A phenylalanine on a loop near the N-terminus marks the binding site on the target, 2-iminobutanoate/2-iminopropanoate deaminase from Pseudomonadota. Beside it lie a second loop, bearing a proline and a leucine, and one face of a helix. The binder is a three-helix minibinder of 65 residues. All structures and binding effects described here are computed rather than observed.

Target sequence: MKEIIEVPFLSDALRRLNTPTSLLIRSGSMLYTCGLPPLDPLTGNIVRGTIVEQTHAVLQVMKVVLESAGSCLDNVVKTTIFVTDPSMMDEVNAVYRKYFPENPPVRSFVAVKPWPFPFDIEIDVVAHL

Starting binder, the first working design: DDFREALDQDLPLSEEQIELYRRYLRAYLRYLQENRKYYAGNPEDERLAERFIRKIERILRANRQ

Structure prediction before any mutation:
Amino acid sequence: MKEIIEVPFLSDALRRLNTPTSLLIRSGSMLYTCGLPPLDPLTGNIVRGTIVEQTHAVLQVMKVVLESAGSCLDNVVKTTIFVTDPSMMDEVNAVYRKYFPENPPVRSFVAVKPWPFPFDIEIDVVAHL
Amino acid sequence: DDFREALDQDLPLSEEQIELYRRYLRAYLRYLQENRKYYAGNPEDERLAERFIRKIERILRANRQ
Repeated sequence: MKEIIEVPFLSDALRRLNTPTSLLIRSGSMLYTCGLPPLDPLTGNIVRGTIVEQTHAVLQVMKVVLESAGSCLDNVVKTTIFVTDPSMMDEVNAVYRKYFPENPPVRSFVAVKPWPFPFDIEIDVVAHL
Repeated sequence: DDFREALDQDLPLSEEQIELYRRYLRAYLRYLQENRKYYAGNPEDERLAERFIRKIERILRANRQ
């Protein structure tokens, strides 16, 4: 059974981007997110800055989303990282390692053409409860 | 939207809203506390963060009783 989970502030911030997606879905004991953009949970705004700053923001959004649902970063089983420039990989990895220092989830790293929004990275997540 | 507005304007949250969003309130509080240094350079954001921290702490403390 699919359950759409609203996360205060972040669900509204995502809706302002006007894309046909849910932020967070629970199916059984598993959680699924959309590609999480670099949002500031305090203001709801897109975080503009270096790829390092954007990656940090995405991973902070990921923490808030998972913890609000009763999960955590340690329960992440798969991430998919999308970037607009493959040369950003080393900088993304440097930030990412701080959030997944041990037993990292399986991962795909994918270069894409830019979104129609002012950011350069999204990360989607599959996690267990 | 109603939830953010309630926090921003110091409006009460219903007991139903508090129970529904308790994990979010704890996660959001942790985020605000851990990321204070990123707002210290912007006084408006710093004041907003401090206001939300105080409100969330009050809400969570009251609901332990």

With F52Y applied, binding to the target is predicted to be maintained. In binder helix 3, Phe52 rests against target Phe9 and Leu42, whereas tyrosine keeps only the Leu42 contact. The added hydroxyl appears tolerable but brings no benefit, so Phe52 stays.

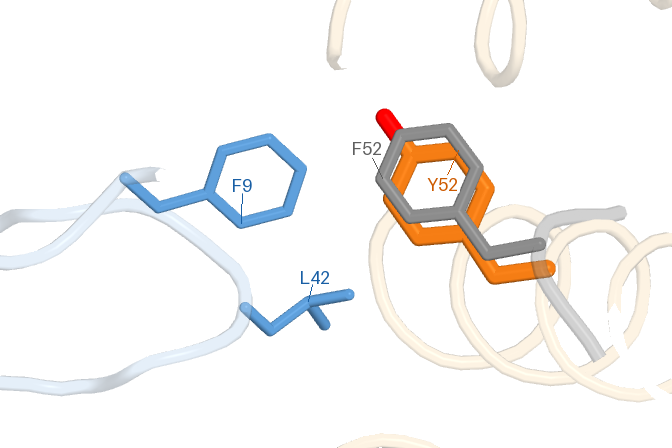
F52Y beside target Phe9 and Leu42, with the old side chain in gray, the new one in orange and target residues in blue. Only one of the repeated predictions is pictured each time, with dashes for its possible hydrogen bonds; some don't hold up in repeat predictions, and the text doesn't count them.

Predicted affinity class for Y24L with R30Y: severely compromised. In binder helix 2, Tyr24 lies among target Val7, Pro8, Val64 and Ser68 and hydrogen bonds to the Pro8 backbone, while Arg30 forms a salt bridge with target Glu67. The mutant cannot be placed reliably, so losing the ring, the charge or both could be responsible.

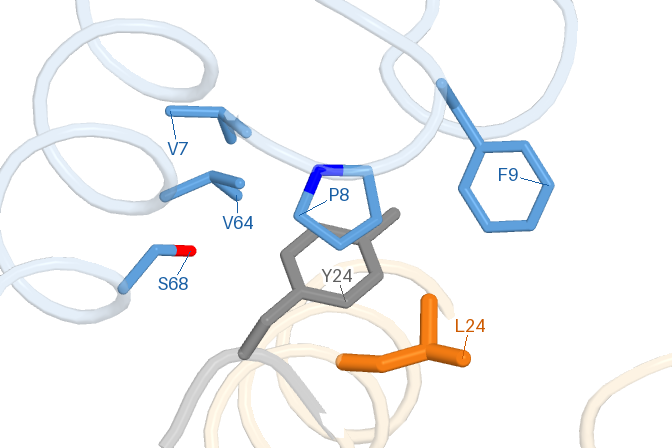
Y24L among target Val7, Pro8, Phe9, Val64 and Ser68.

Status of F3Y: modelled affinity greatly diminished versus the working design. Phe3, in binder helix 1, leans on target Pro8 and Phe9. A polar hydroxyl may be unwelcome against these nonpolar rings, but there is no dependable structure of the mutant complex to confirm this.

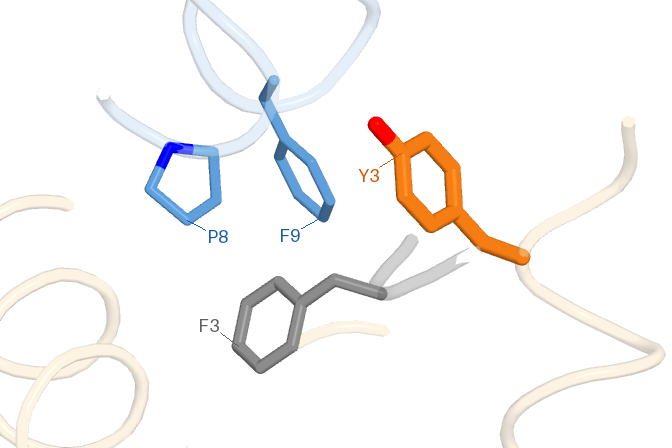
F3Y near target Pro8 and Phe9, with the mutant laid onto the earlier design's pose.

In silico, the affinity of the Y28F, Y31P mutant declines sharply relative to the working design. In binder helix 2, Tyr28 contacts target Phe9, Pro41 and Leu42, and Tyr31 contacts target Pro41, Gln60 and Val64. No convincing binding mode emerges. Proline removes an aromatic ring and tends to break helices, making it the likelier culprit, though the edits are not separated here.

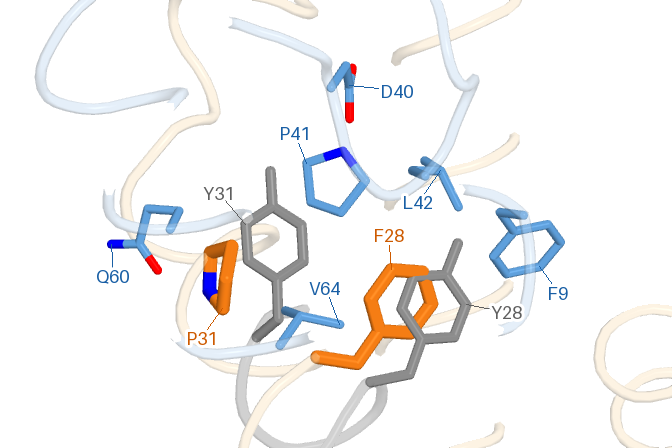
Y28F and Y31P with target Phe9, Asp40, Pro41, Leu42, Gln60 and Val64.

The D1S, Y24F mutant's affinity is estimated to be far higher than that of the working design. The binder's first residue only grazes target Asp12, before and after. Binder Phe24 gives up the tyrosine's hydrogen bond to target Pro8 and its Ser68 contact, keeps packing against Val7, Pro8 and Val64, and gains Phe9. This largely nonpolar patch plausibly prefers a ring with no hydroxyl to bury. Both edits enter the working design.

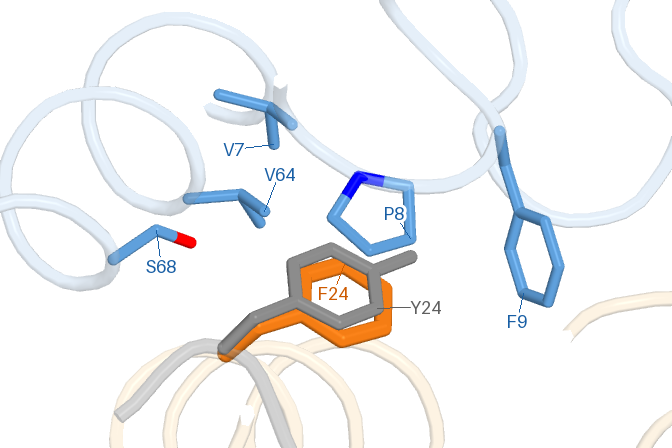
Y24F among target Val7, Pro8, Phe9, Val64 and Ser68.

Here is the call for Y28V: predicted binding is far down. Binder Tyr28 spans both target loops, touching Phe9 and Pro41 and hydrogen bonding to the Pro41 backbone. Valine only brushes target Pro41, Leu42 and Val64, and the binder shifts. A short, branched side chain probably cannot reach across this space.

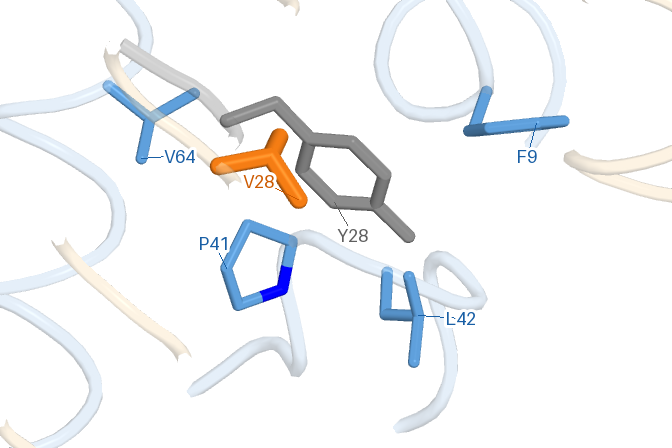
Y28V with target Phe9, Pro41, Leu42 and Val64.

With R4Y and F24Y applied, binding is expected to be much reduced. In binder helix 1, Tyr4 retains the arginine's contact with target Phe9 but loses its hydrogen bond to the Leu42 backbone. Binder Tyr24 regains the bond to target Pro8 and lets go of Phe9. This again suggests that position 24 prefers phenylalanine, although R4Y may contribute.

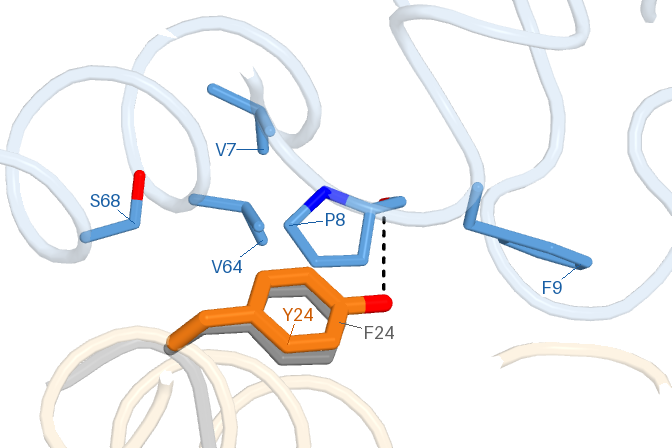
F24Y among target Val7, Pro8, Phe9, Val64 and Ser68.

Computed affinity class for R4E with A27I: heavily compromised. Binder Glu4 holds neither of the arginine's contacts, with target Phe9 and Leu42. In binder helix 2, Ile27 presses on target Val64 and Glu67, which alanine scarcely reaches, and binder Phe24 loses target Val7. Either the lost loop contacts or the extra bulk against the target helix could explain the drop.

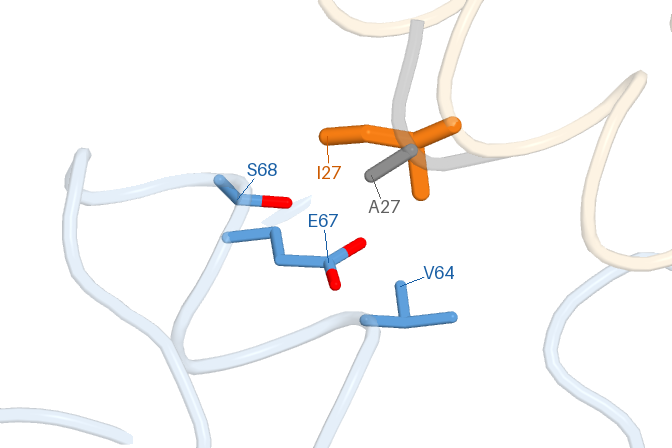
A27I facing target Val64, Glu67 and Ser68.

Status of R4W with Y28F: predicted affinity retained from the working design. Both new rings contact target Phe9, and binder Phe28 also meets target Pro41 and Leu42. The old hydrogen bonds to the Leu42 and Pro41 backbones disappear, suggesting that they are dispensable when packing is preserved. Neither edit is carried forward.

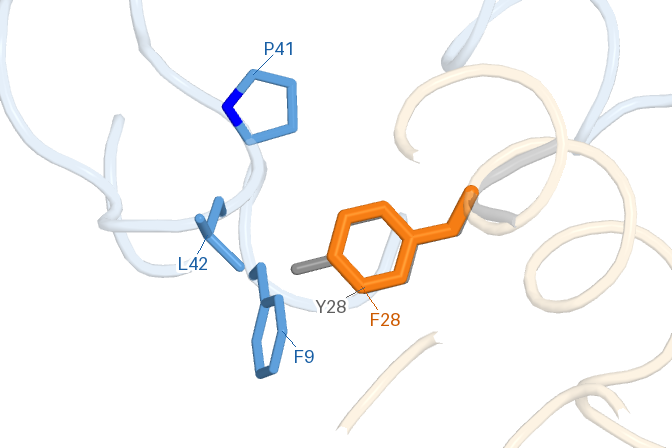
Y28F beside target Phe9, Pro41 and Leu42.

In silico, the F3N, L32V mutant's affinity falls far below that of the working design. Binder Asn3 abandons target Pro8 and Phe9 for a glancing approach to Leu42 and Thr43. Val32, in binder helix 2, loses an already marginal contact with target Leu42. The binder shifts, and its Arg4 and Tyr28 also leave target Phe9, hinting that the missing ring helps seat it.

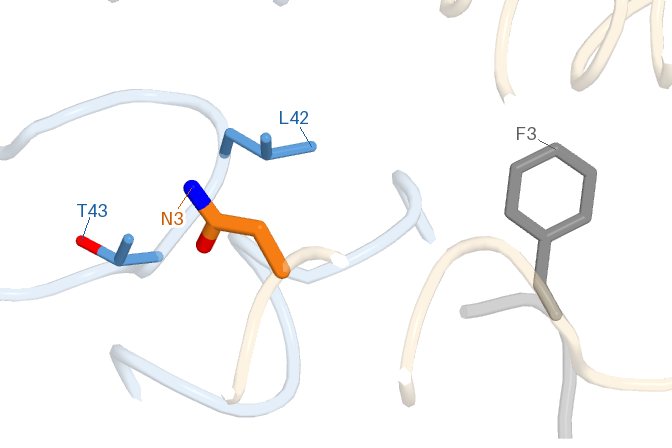
F3N near target Leu42 and Thr43, with the old binder laid onto the new pose.

The F24E, Y39W mutant's affinity is estimated to be much lower than that of the working design. Glutamate puts a charge where binder Phe24 meets nonpolar target residues. Tryptophan, in binder helix 2, replaces a tyrosine that hydrogen bonds to target Asp40. Either could be costly, and the mutant's placement is too uncertain to say which.

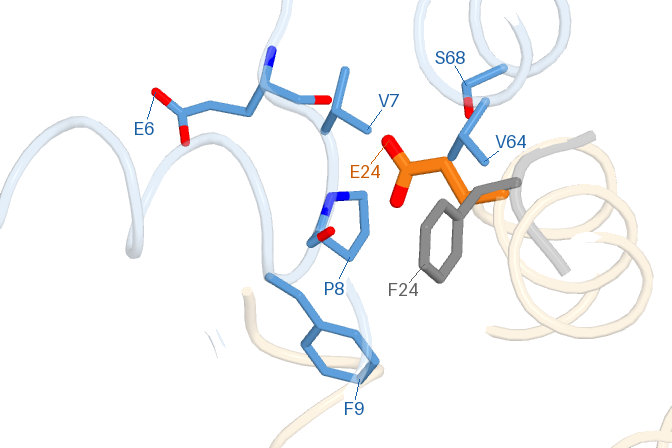
F24E near target Val7, Pro8, Phe9 and Val64, with the mutant laid onto the earlier design's pose.

The call for R4I with Y28D is that predicted binding is steeply down. Binder Arg4 and Tyr28 both lie against target Phe9, and without them no trustworthy complex is found. Aspartate is short and charged, seemingly a poor partner for target Phe9 and Pro41, but the isoleucine's share is unknown.

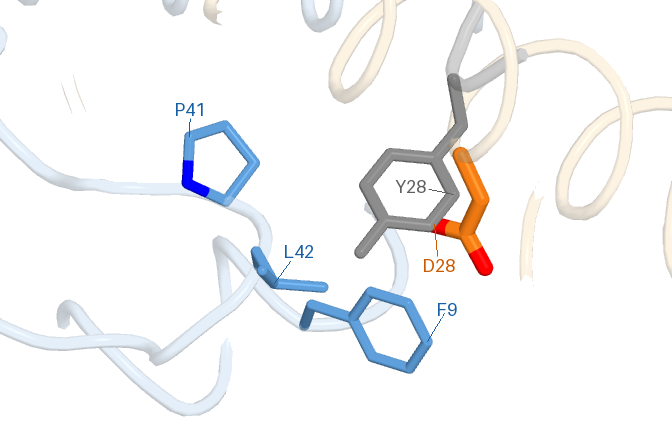
Y28D near target Phe9, Pro41 and Leu42, with the mutant laid onto the earlier design's pose.

With F3V and F24T applied, modelled binding is greatly reduced. Binder Val3 makes no lasting target contact. Binder Thr24 keeps target Pro8 and hydrogen bonds to Ser68, but no longer reaches Val7, Phe9 or Val64. The new polar bond apparently cannot replace the surface that the rings cover.

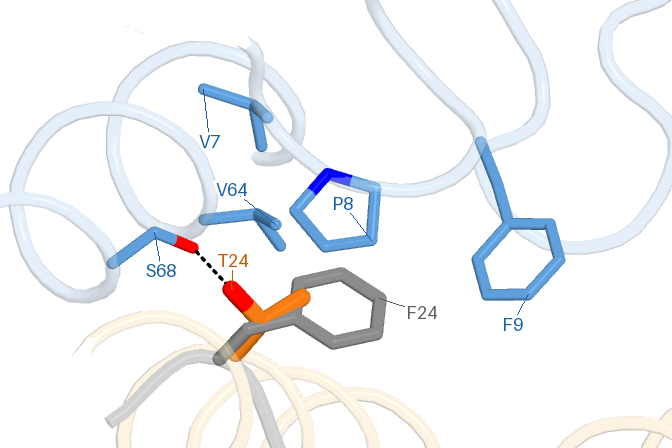
F24T among target Val7, Pro8, Phe9, Val64 and Ser68.

Predicted affinity class for F3D with Y39L: badly compromised. Binder Asp3 leaves target Pro8 and Phe9, while binder Leu39 loses target Asp40 and only skims Leu42. Binder Tyr28 also loses target Phe9 and its bond to Pro41. Aspartate is probably too short and polar for the target's nonpolar rings, and a leucine side chain cannot donate a hydrogen bond to target Asp40. The grip on both loops appears to loosen at once, and the loss cannot be assigned to either edit alone.

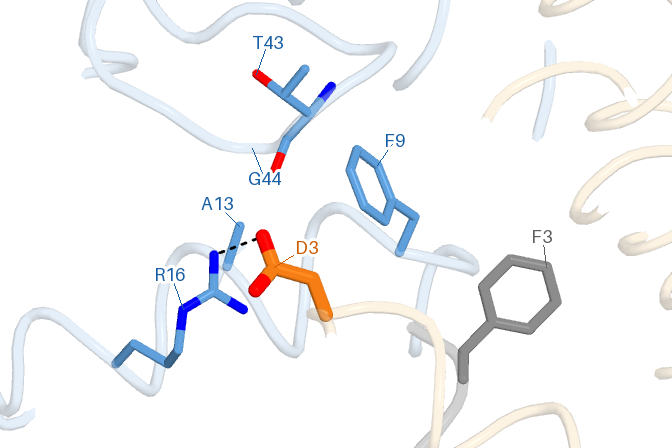
F3D with target Phe9, Ala13, Arg16, Thr43 and Gly44, the old binder laid onto the new pose.

Status of Y39N: computed affinity diminished versus the working design. Binder Tyr39 covers target Asp40 and Leu42 and hydrogen bonds to Asp40, whereas asparagine merely grazes target Glu53. The binder moves, and its Arg4 and Tyr28 come off target Phe9. Polarity without the tyrosine's reach seems insufficient.

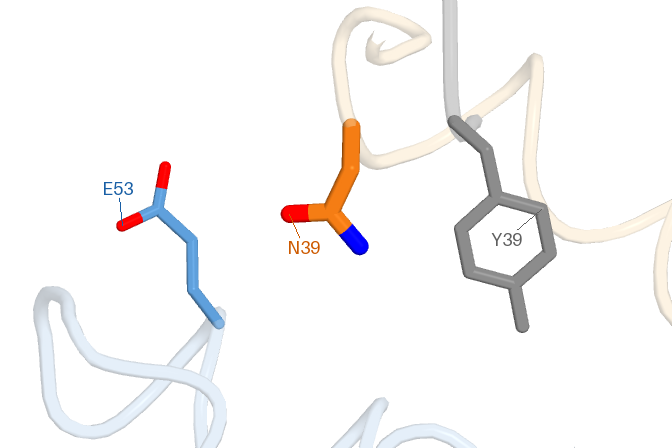
Y39N near target Glu53, with the old binder laid onto the new pose.

In silico, the L7M mutant's affinity improves over the working design. Leucine and methionine both contact target Phe9 from binder helix 1, so the contacts alone do not explain the gain. The flexible, sulfur-containing chain may fit the ring more closely. L7M is carried forward.

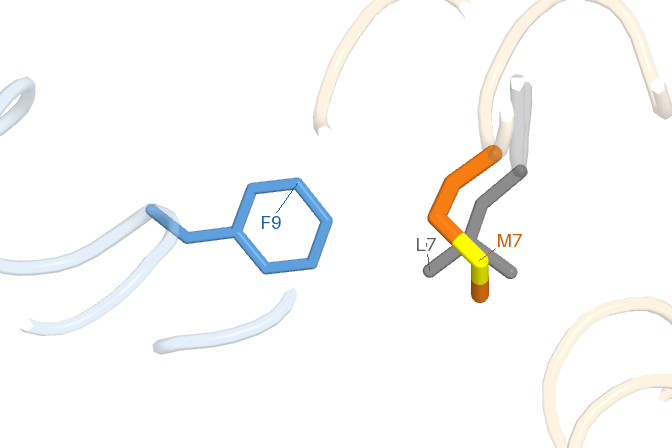
L7M beside target Phe9.

The R4D, L20K mutant's affinity is estimated to be higher than that of the working design. Where binder Arg4 now touches only target Phe9, Asp4 adds Pro8 and a hydrogen bond to the Phe9 backbone. This may outweigh the nearby like charge of target Asp12 and the loss of binder Phe3's contact with Phe9. Position 20, in binder helix 2, stays clear of the target, though an indirect effect is possible. Both edits are kept.

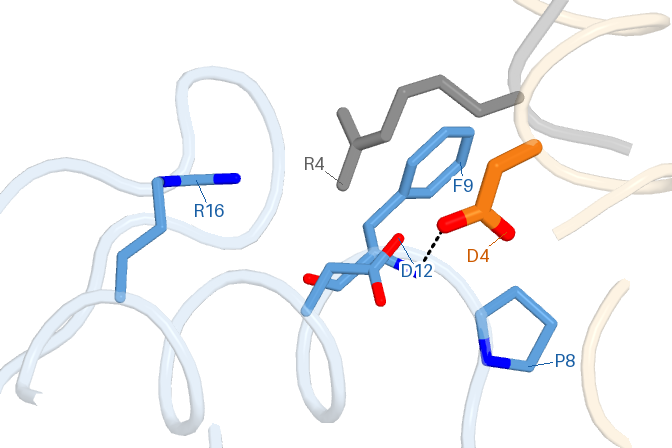
R4D with target Pro8, Phe9, Asp12 and Arg16.

Here is the call for Y28M: predicted binding is flat. Binder Met28 loses target Phe9 and the backbone hydrogen bond, but still lies against Pro41 and adds Leu42. A long nonpolar chain can apparently stand in for the ring. The working design keeps Tyr28.

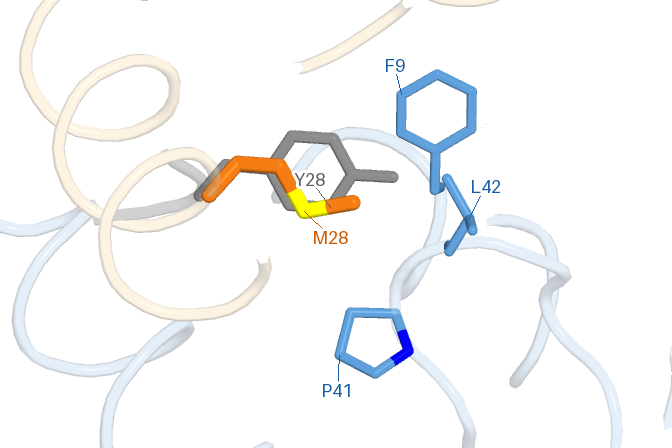
Y28M beside target Phe9, Pro41 and Leu42.

With F24S applied, binding is predicted to be sharply reduced. Binder Phe24 now contacts target Val7, Pro8, Phe9, Val64 and Ser68. Serine keeps Pro8 and hydrogen bonds to Ser68, probably leaving much of the nonpolar patch unfilled. The edit is dropped.

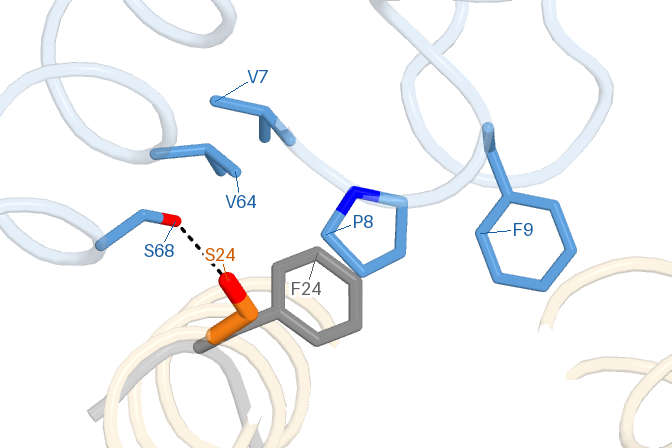
F24S among target Val7, Pro8, Phe9, Val64 and Ser68.

The best design overall carries D1S, R4D, L7M, L20K and Y24F. Its interface is modelled with confidence, and its predicted binding is far better than that of the start.

Final sequence: SDFDEAMDQDLPLSEEQIEKYRRFLRAYLRYLQENRKYYAGNPEDERLAERFIRKIERILRANRQ

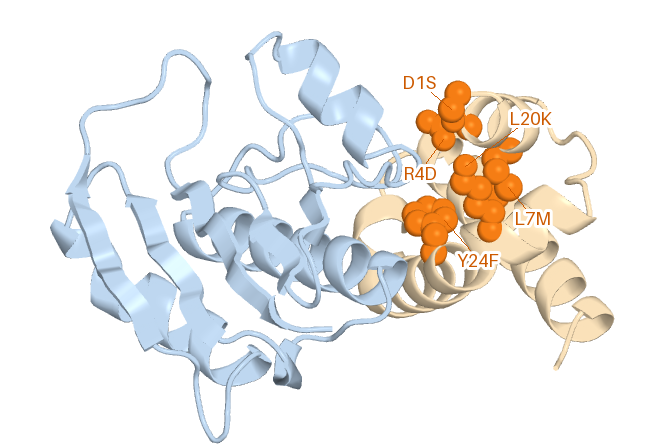
The final complex, with the target in pale blue, the binder in pale orange and side chains that differ from the start as orange spheres.

The predictions favor a binder that surrounds target Pro8 and Phe9 with mostly nonpolar side chains while holding the Asp40 to Leu42 loop. On the binder, that means phenylalanine at positions 3 and 24, methionine at 7, a large side chain such as tyrosine or methionine at 28, and tyrosine at 39. Aspartate at 4, tested together with lysine at 20, adds a hydrogen bond to the target backbone. Along the target helix, binder Tyr31 covers Gln60 and Val64, and binder Arg30 and Glu34 pair with target Glu67 and Lys63, though none of these is tested alone.

The predictions disfavor small or charged residues at binder positions 3, 24 and 28, a shorter side chain at 39, an added hydroxyl at 3 and probably at 24, and probably proline within helix 2. At positions 24 and 28, filling the nonpolar space appears to matter more than making a hydrogen bond.